# Editing a minibinder against L-fuculose phosphate aldolase

The target is L-fuculose phosphate aldolase from Bacteroidota.

Target sequence: MIVHPIPEEEITGFIHWAHEAERLGLVLCSSGNMSHRFDDEHMLISASGSWLGQLEESQIAFLRTGSGEILNGKKASGESAMHRAIMTCRPDIDTILHFQSPAATTLACMDIVPDYNVIIEIPVYIGKISYVPFIMPGSQMLAEAVAAEMTESSIVQMRNHGQVVCGSGYAGTIQKAAFFELACSIILQSNLRAKPIPDGGIQLLKHYNYLNK

Starting binder sequence: MRRFPSPISSEFFIDEDGNYAMRLRYEIPRGDEDDFREFAREVLDSDPFIEYEVEFEDSDDDDFVIADLLVRYLK

Predicted structure:
Amino acid sequence: MIVHPIPEEEITGFIHWAHEAERLGLVLCSSGNMSHRFDDEHMLISASGSWLGQLEESQIAFLRTGSGEILNGKKASGESAMHRAIMTCRPDIDTILHFQSPAATTLACMDIVPDYNVIIEIPVYIGKISYVPFIMPGSQMLAEAVAAEMTESSIVQMRNHGQVVCGSGYAGTIQKAAFFELACSIILQSNLRAKPIPDGGIQLLKHYNYLNK
Amino acid sequence: MRRFPSPISSEFFIDEDGNYAMRLRYEIPRGDEDDFREFAREVLDSDPFIEYEVEFEDSDDDDFVIADLLVRYLK
């Protein structure tokens, strides 16, 4: 097998932001995985079984986005099909994080759909949050279901599983996850009584072009 | 491949032959049945260890049908 090394300039940022995802409490141990596309054909994804908080270069898979062909001999995350499906249907983004943060995951395990617009960061940076039912992790059907929802959403709640976020740039993508966790924490700590931003406030944010950053 | 909205529900069981099975139900526009069959084929046919079936039922909304996709994982 011919091994193609990861382009040197892509390594440091991927590792830094994988570590940051864990530092912010978005992943726990081997839970979660992250990918980043640096051109039209290629992407990085965390290796199967890796801990994002301790990620090293040897635990980064380098692959062709379209085919999933592994270029550096590292086994990609078991959820790589989901990451590739999202990259394919959202040409405007380059970064994906699967996370399992405490408050967001608590809500993913409950049979409710709260109004997440309890703080301005939700409409400003995230917008719509979509849902998929529990589907076999690592399956093509999960990958397709999530990709379908991400055509109109930057965050998908996967019931009894966790979340997926996509965005442009590492920082912007991870920030969405952190703000979502904050909103979920507020909702839970308020015993589901948190008051959403009034409709007039949402309309003013739209009027001044603050939304969906 | 035609993209469909995510399933509205999922169900899991062991079939009579001992295979793990996953049933996904979609609400799709009436008339899209052939497109849904092609979607399922494109997603699932490449795996020789999977069998699947697609059936359609009436939805409460006349403009839609329920696509019932049953996926069996062969041993």

Every structure and every effect on binding here is a computed prediction, not a measured result.

1. How does the binder edit S9P change binding to the target? Prediction: It erodes binding, and the starting design stays the parent. S9, in the binder's first strand, only grazes target P133, yet with proline there the candidate cannot be placed reliably on the target. Proline lacks a backbone NH and fits poorly in strands, so it may distort the segment where neighboring S10 hydrogen-bonds to the backbone of target F134.

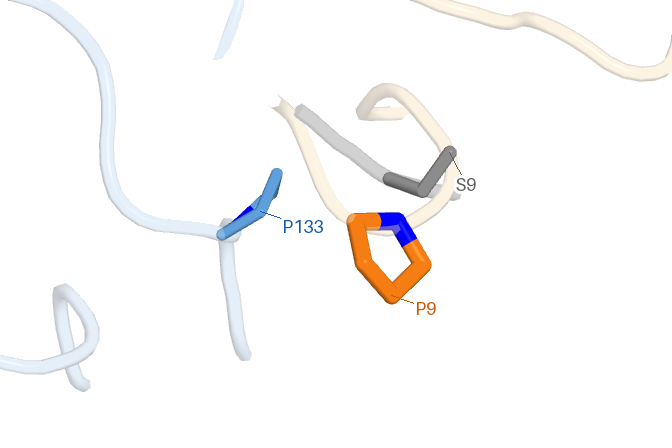
S9P is overlaid on the parent's pose near target P133, with the old side chain gray, the new one orange and target residues blue. The close-ups each come from a single predicted structure, whose polar contacts are dashed; a bond that most other predictions lack is treated as absent in the text.

2. Is the candidate with R3L, F4V and V43W worth pursuing for binding? Prediction: No, it binds far worse and is dropped. In the parent's opening loop, R3 rests on target A148 and F4 brushes it, while V43 in the binder's helix lies against target Q140, M141 and E144. The candidate has no dependable binding position. Tryptophan may be too bulky between the helices, but its effect cannot be separated from the loop edits.

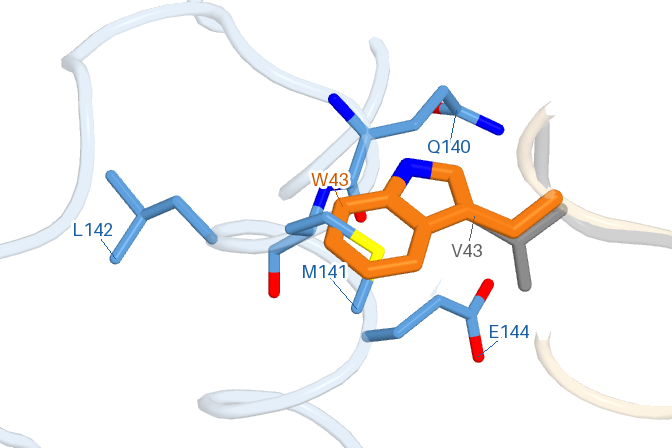
V43W is shown in the parent's pose with target Q140, M141, L142 and E144.

3. What is the expected outcome of S6G, S9F and L24A relative to the parent? Prediction: Binding is likely much impaired, so the parent stays. Binder S6 sits against target A145 and hydrogen-bonds to E149, S9 skims target P133, and L24 in the second strand meets target M141. No convincing complex forms after the edits. Glycine may loosen the loop, alanine offers less hydrophobic surface and phenylalanine adds bulk, and any of these could contribute.

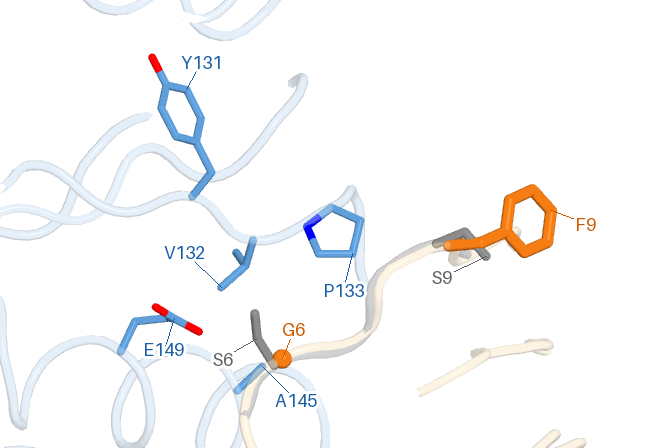
S6G and S9F are overlaid on the parent's pose near target P133, A145 and E149.

4. Is S6M tolerated without loss of affinity? Prediction: No, much affinity is lost, and the edit is discarded. Serine fits against target A145 and E149, whereas the methionine candidate finds no settled position. This lone edit shows that binder position 6 is sensitive. A long side chain may not fit there, and methionine also lacks the hydroxyl that bonds to target E149.

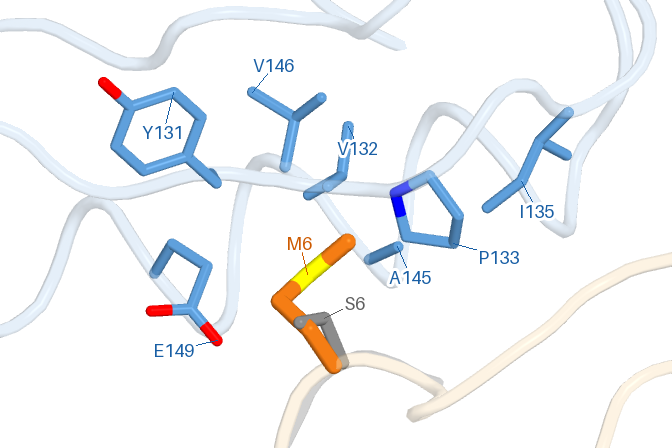
S6M is shown in the parent's pose among target V132, I135, A145, V146 and E149.

5. If R3I, P7S and L69F are introduced, does binding drop? Prediction: Yes, it drops steeply, and the parent is retained. Binder R3 touches target A148, P7 rests on target I135, and L69 in the fourth strand meets target M141. The candidate's placement is too uncertain to read new contacts. Lost loop stiffness or crowding near target M141 could be responsible, but no edit is isolated.

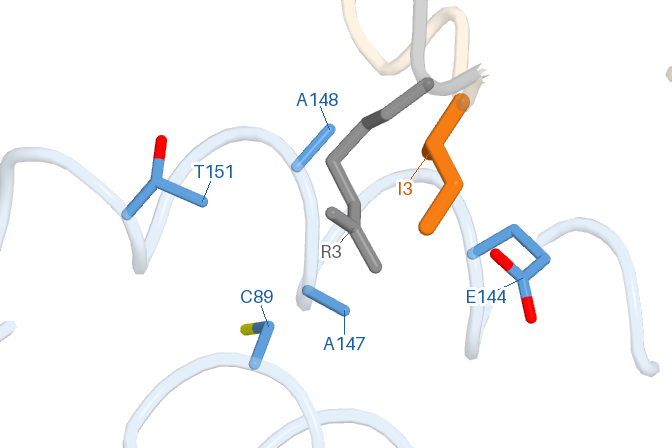
R3I is overlaid on the parent's pose near target C89, E144, A147 and A148.

6. How does P7Y change binding to the target? Prediction: It erodes binding severely and is not kept. Proline lays a compact ring on target I135, while tyrosine leaves the binder without a reliable docking position. Proline probably suits this spot because it is small and restrains the loop leading into the first strand. Tyrosine does neither.

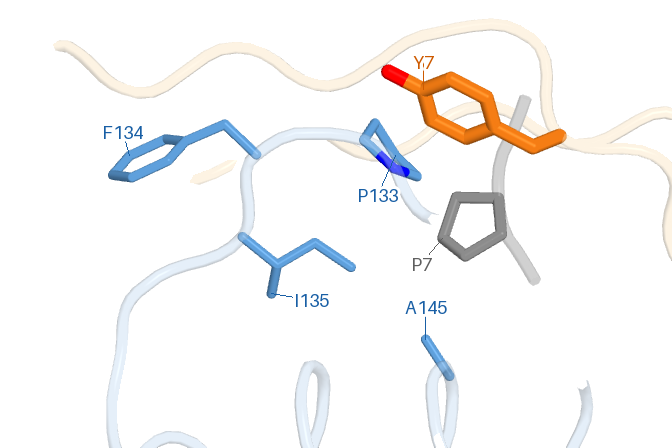
P7Y is shown in the parent's pose with target P133, F134, I135 and A145.

7. Is the candidate with F4L, F12H and M22E worth pursuing for binding? Prediction: Yes, it binds better and becomes the parent. Binder L4 grazes target A148, as F4 does. In the first strand, F12 lies on target F134 and I135, whereas H12 keeps to F134 and hydrogen-bonds to its backbone. In the second strand, M22 touches target I135, M136 and M141, whereas E22 keeps I135 and hydrogen-bonds to the M136 backbone. Binder P7 also gains target A145, while S6 loses its backbone bond to target E149. Pairing polar side chains with the target loop's exposed backbone plausibly helps, though no single edit can take the credit.

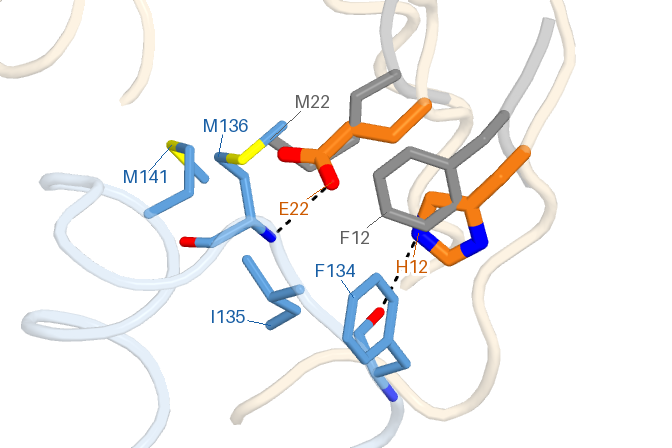
M22E and F12H are shown with target F134, I135, M136 and M141.

8. What outcome is expected from S6E, P7S and Y20D relative to the parent? Prediction: Binding is likely far weaker, and none of the edits is kept. In the parent, S6 bonds to target E149, P7 touches target P133 and A145, and Y20 in the second strand covers target M136. The candidate yields no trustworthy complex. Glutamate may be repelled by target E149, and the other edits remove rings that supply packing, so several causes are possible.

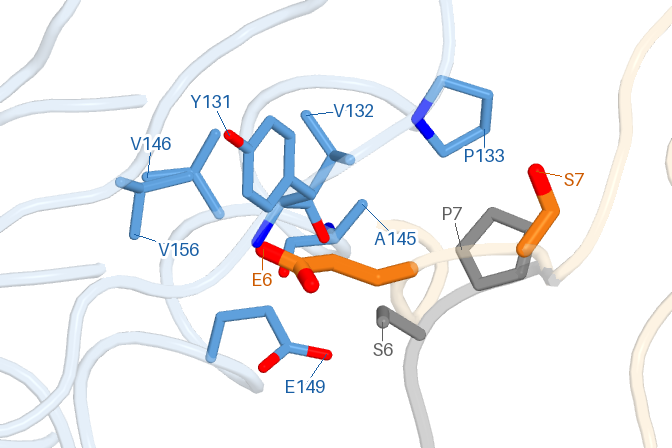
S6E and P7S are overlaid on the parent's pose near target P133, A145 and E149.

9. Are M1Q, S10L and E22K tolerated without loss of affinity? Prediction: No, affinity falls sharply, and the parent stands. M1, at the binder's tip, has no lasting target contact, but S10 and E22 bond to the backbone of target F134 and M136, respectively. The edited binder cannot be positioned with confidence. Leucine has no hydroxyl and lysine cannot stand in for glutamate as an acceptor, so losing those bonds is a reasonable but unproven explanation.

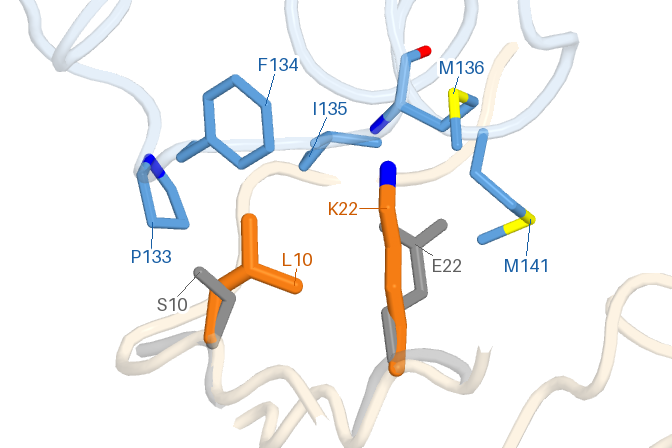
E22K and S10L are shown in the parent's pose with target P133, F134, I135 and M136.

10. If S6A, H12F and V43L are introduced, does binding drop? Prediction: No, it stays about level, and the parent is kept. Binder A6 still touches target A145 and E149 but makes no hydrogen bond. F12 trades the bond to target F134 for contact with I135, and L43 meets target Q140 and E144 but not M141. Elsewhere, binder F39 and L69 leave target M141 as V71 reaches it, Y20 leaves target M136, and L24 gains target I135. Gains and losses may cancel. The tolerance of alanine here suggests that small size matters more than the hydroxyl at position 6.

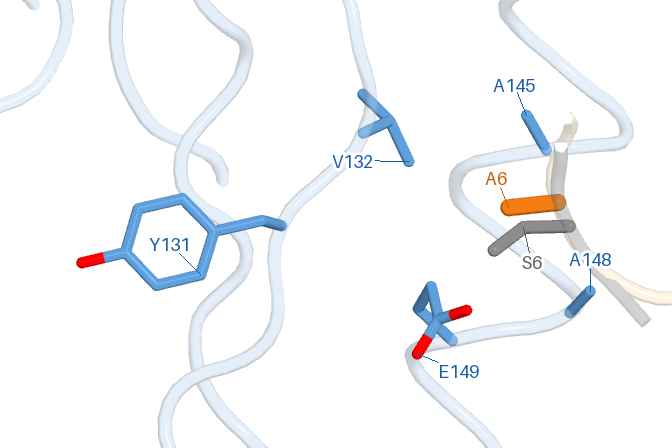
S6A is shown with target V132, A145, A148 and E149.

11. How does F39R change binding to the target? Prediction: It boosts binding and is carried forward. F39, in the binder's helix, leans on target M141 and E144, whereas R39 makes no consistent contact in this candidate. Binder R3, however, gains a salt bridge to target E144 and contact with A147, while S6 loses target A145 and V43 loses target M141. The benefit may be indirect, with the ring's removal leaving acidic E144 more accessible to positive charge.

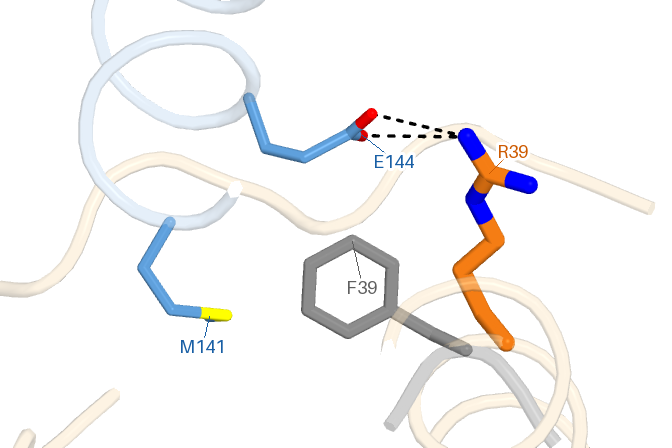
F39R is shown with target M141 and E144.

12. Is the candidate with P5F, R39H and L44F worth pursuing for binding? Prediction: No, it binds far worse and is set aside. In the parent, loop residue P5 skims target A148, R39 has no stable partner, and helix residue L44 presses on target M141. No clear binding position emerges for the candidate. The new aromatic rings may crowd the interface, and histidine gives up most of arginine's charge, but these effects cannot be told apart.

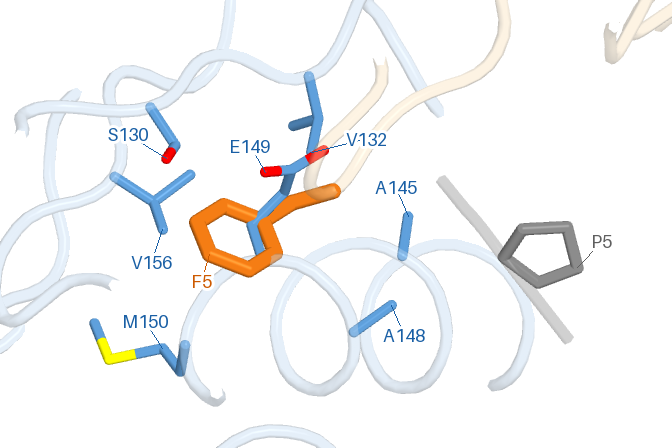
P5F is overlaid on the parent's pose near target V132, A145, A148 and E149.

13. What is the expected outcome of Y20F relative to the parent? Prediction: Binding is likely impaired, so tyrosine stays. Both rings lie against target M136. Elsewhere, binder H12 loses its bond to the backbone of target F134, and R3 exchanges target A148 for A85. The hydroxyl may help hold the binder's strands in position, but the contacts at position 20 do not themselves explain the loss.

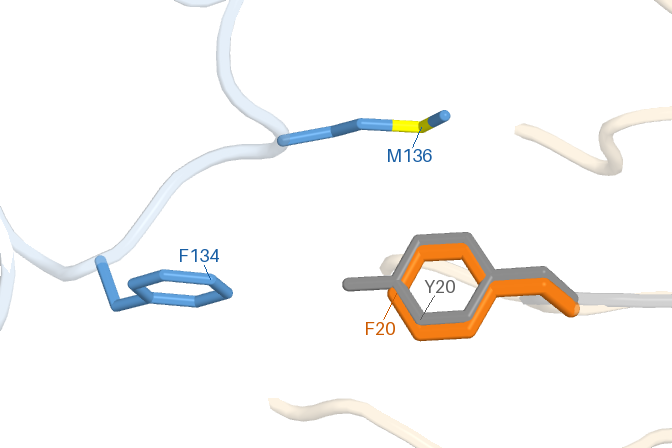
Y20F is shown with target F134 and M136.

14. Is V43L on its own tolerated without loss of affinity? Prediction: Yes, affinity even improves, and this candidate becomes the parent. V43 touches target Q140 and E144, and the longer leucine also reaches M141. Binder L4 now rests on target E144 and makes a backbone hydrogen bond to it, while S6 regains target A145 and P7 loses it. Leucine seems to fill a gap. In candidate 10 it comes with other edits, sits beside F39 and misses target M141, so its value probably depends on its surroundings.

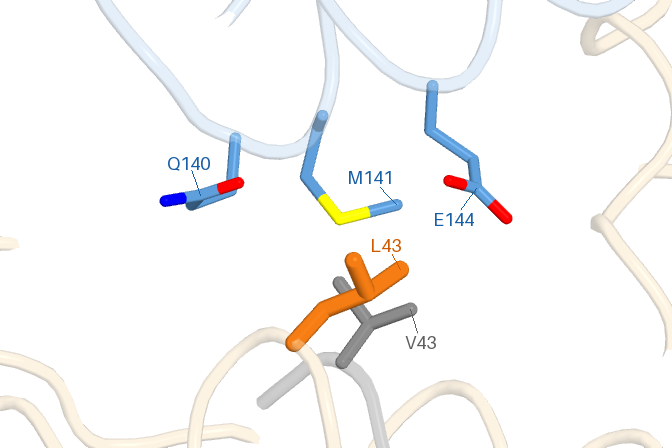
V43L is shown with target Q140, M141 and E144.

15. If R3H is introduced, does binding drop? Prediction: Yes, it drops greatly, and arginine stays. R3 stretches across target E144, A147 and A148 and forms a salt bridge with E144, which H3 only brushes. Binder L43 and L69 also lose target M141, although V71 reaches it and L24 gains target I135. Histidine is shorter and mostly neutral, so it probably cannot anchor the loop as arginine does.

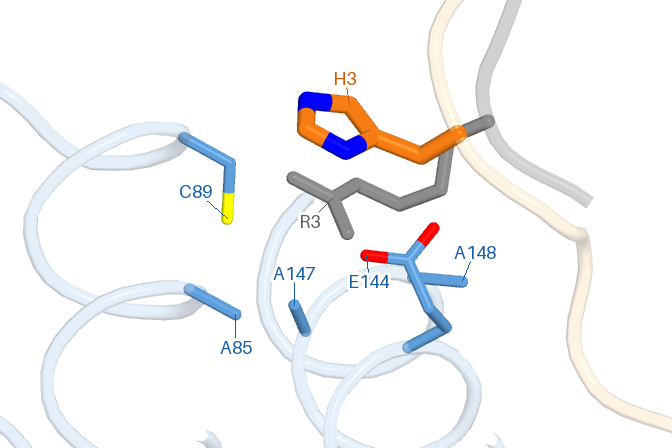
R3H is shown with target A85, C89, E144, A147 and A148.

The best design is candidate 14, which carries F4L, F12H, M22E, F39R and V43L. It is predicted to bind far better than the start, with a confidently modelled interface.

Final binder sequence: MRRLPSPISSEHFIDEDGNYAERLRYEIPRGDEDDFRERARELLDSDPFIEYEVEFEDSDDDDFVIADLLVRYLK

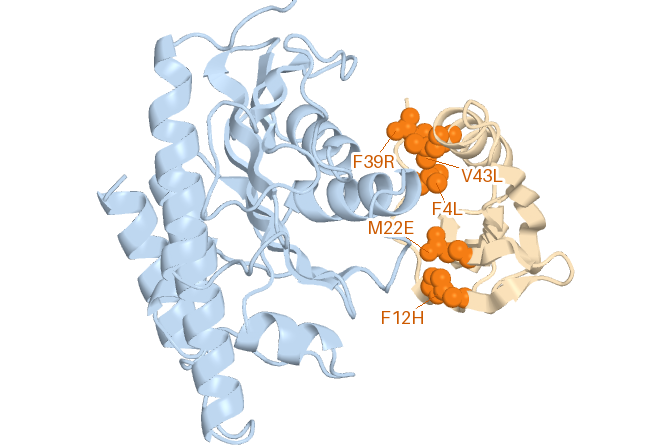
The whole final complex is shown with the target pale blue, the binder pale orange and the side chains that differ from the start as orange spheres.

The predictions favor a binder that surrounds target M141 with medium-sized hydrophobic side chains, here L24, L43, L44 and L69. They also favor long, positive side chains near target E144, where both R3 and R39 form salt bridges in the final model and L4 adds a backbone hydrogen bond. Along the target loop from P133 to M136, they favor a mix of polar and aromatic groups. Binder S10 and E22 bond to the target backbone, H12 rests on target F134, and Y20 and Y73 cover target M136. The binder's opening loop does best with a small residue at position 6 and proline at 7.

The single edits predicted to weaken binding are R3H, S6M, P7Y, S9P and Y20F. Large aromatics at binder positions 5, 43, 44 and 69, and the loss of the hydrogen-bonding groups at 10 and 22, also look unfavorable, though that evidence comes only from combined edits.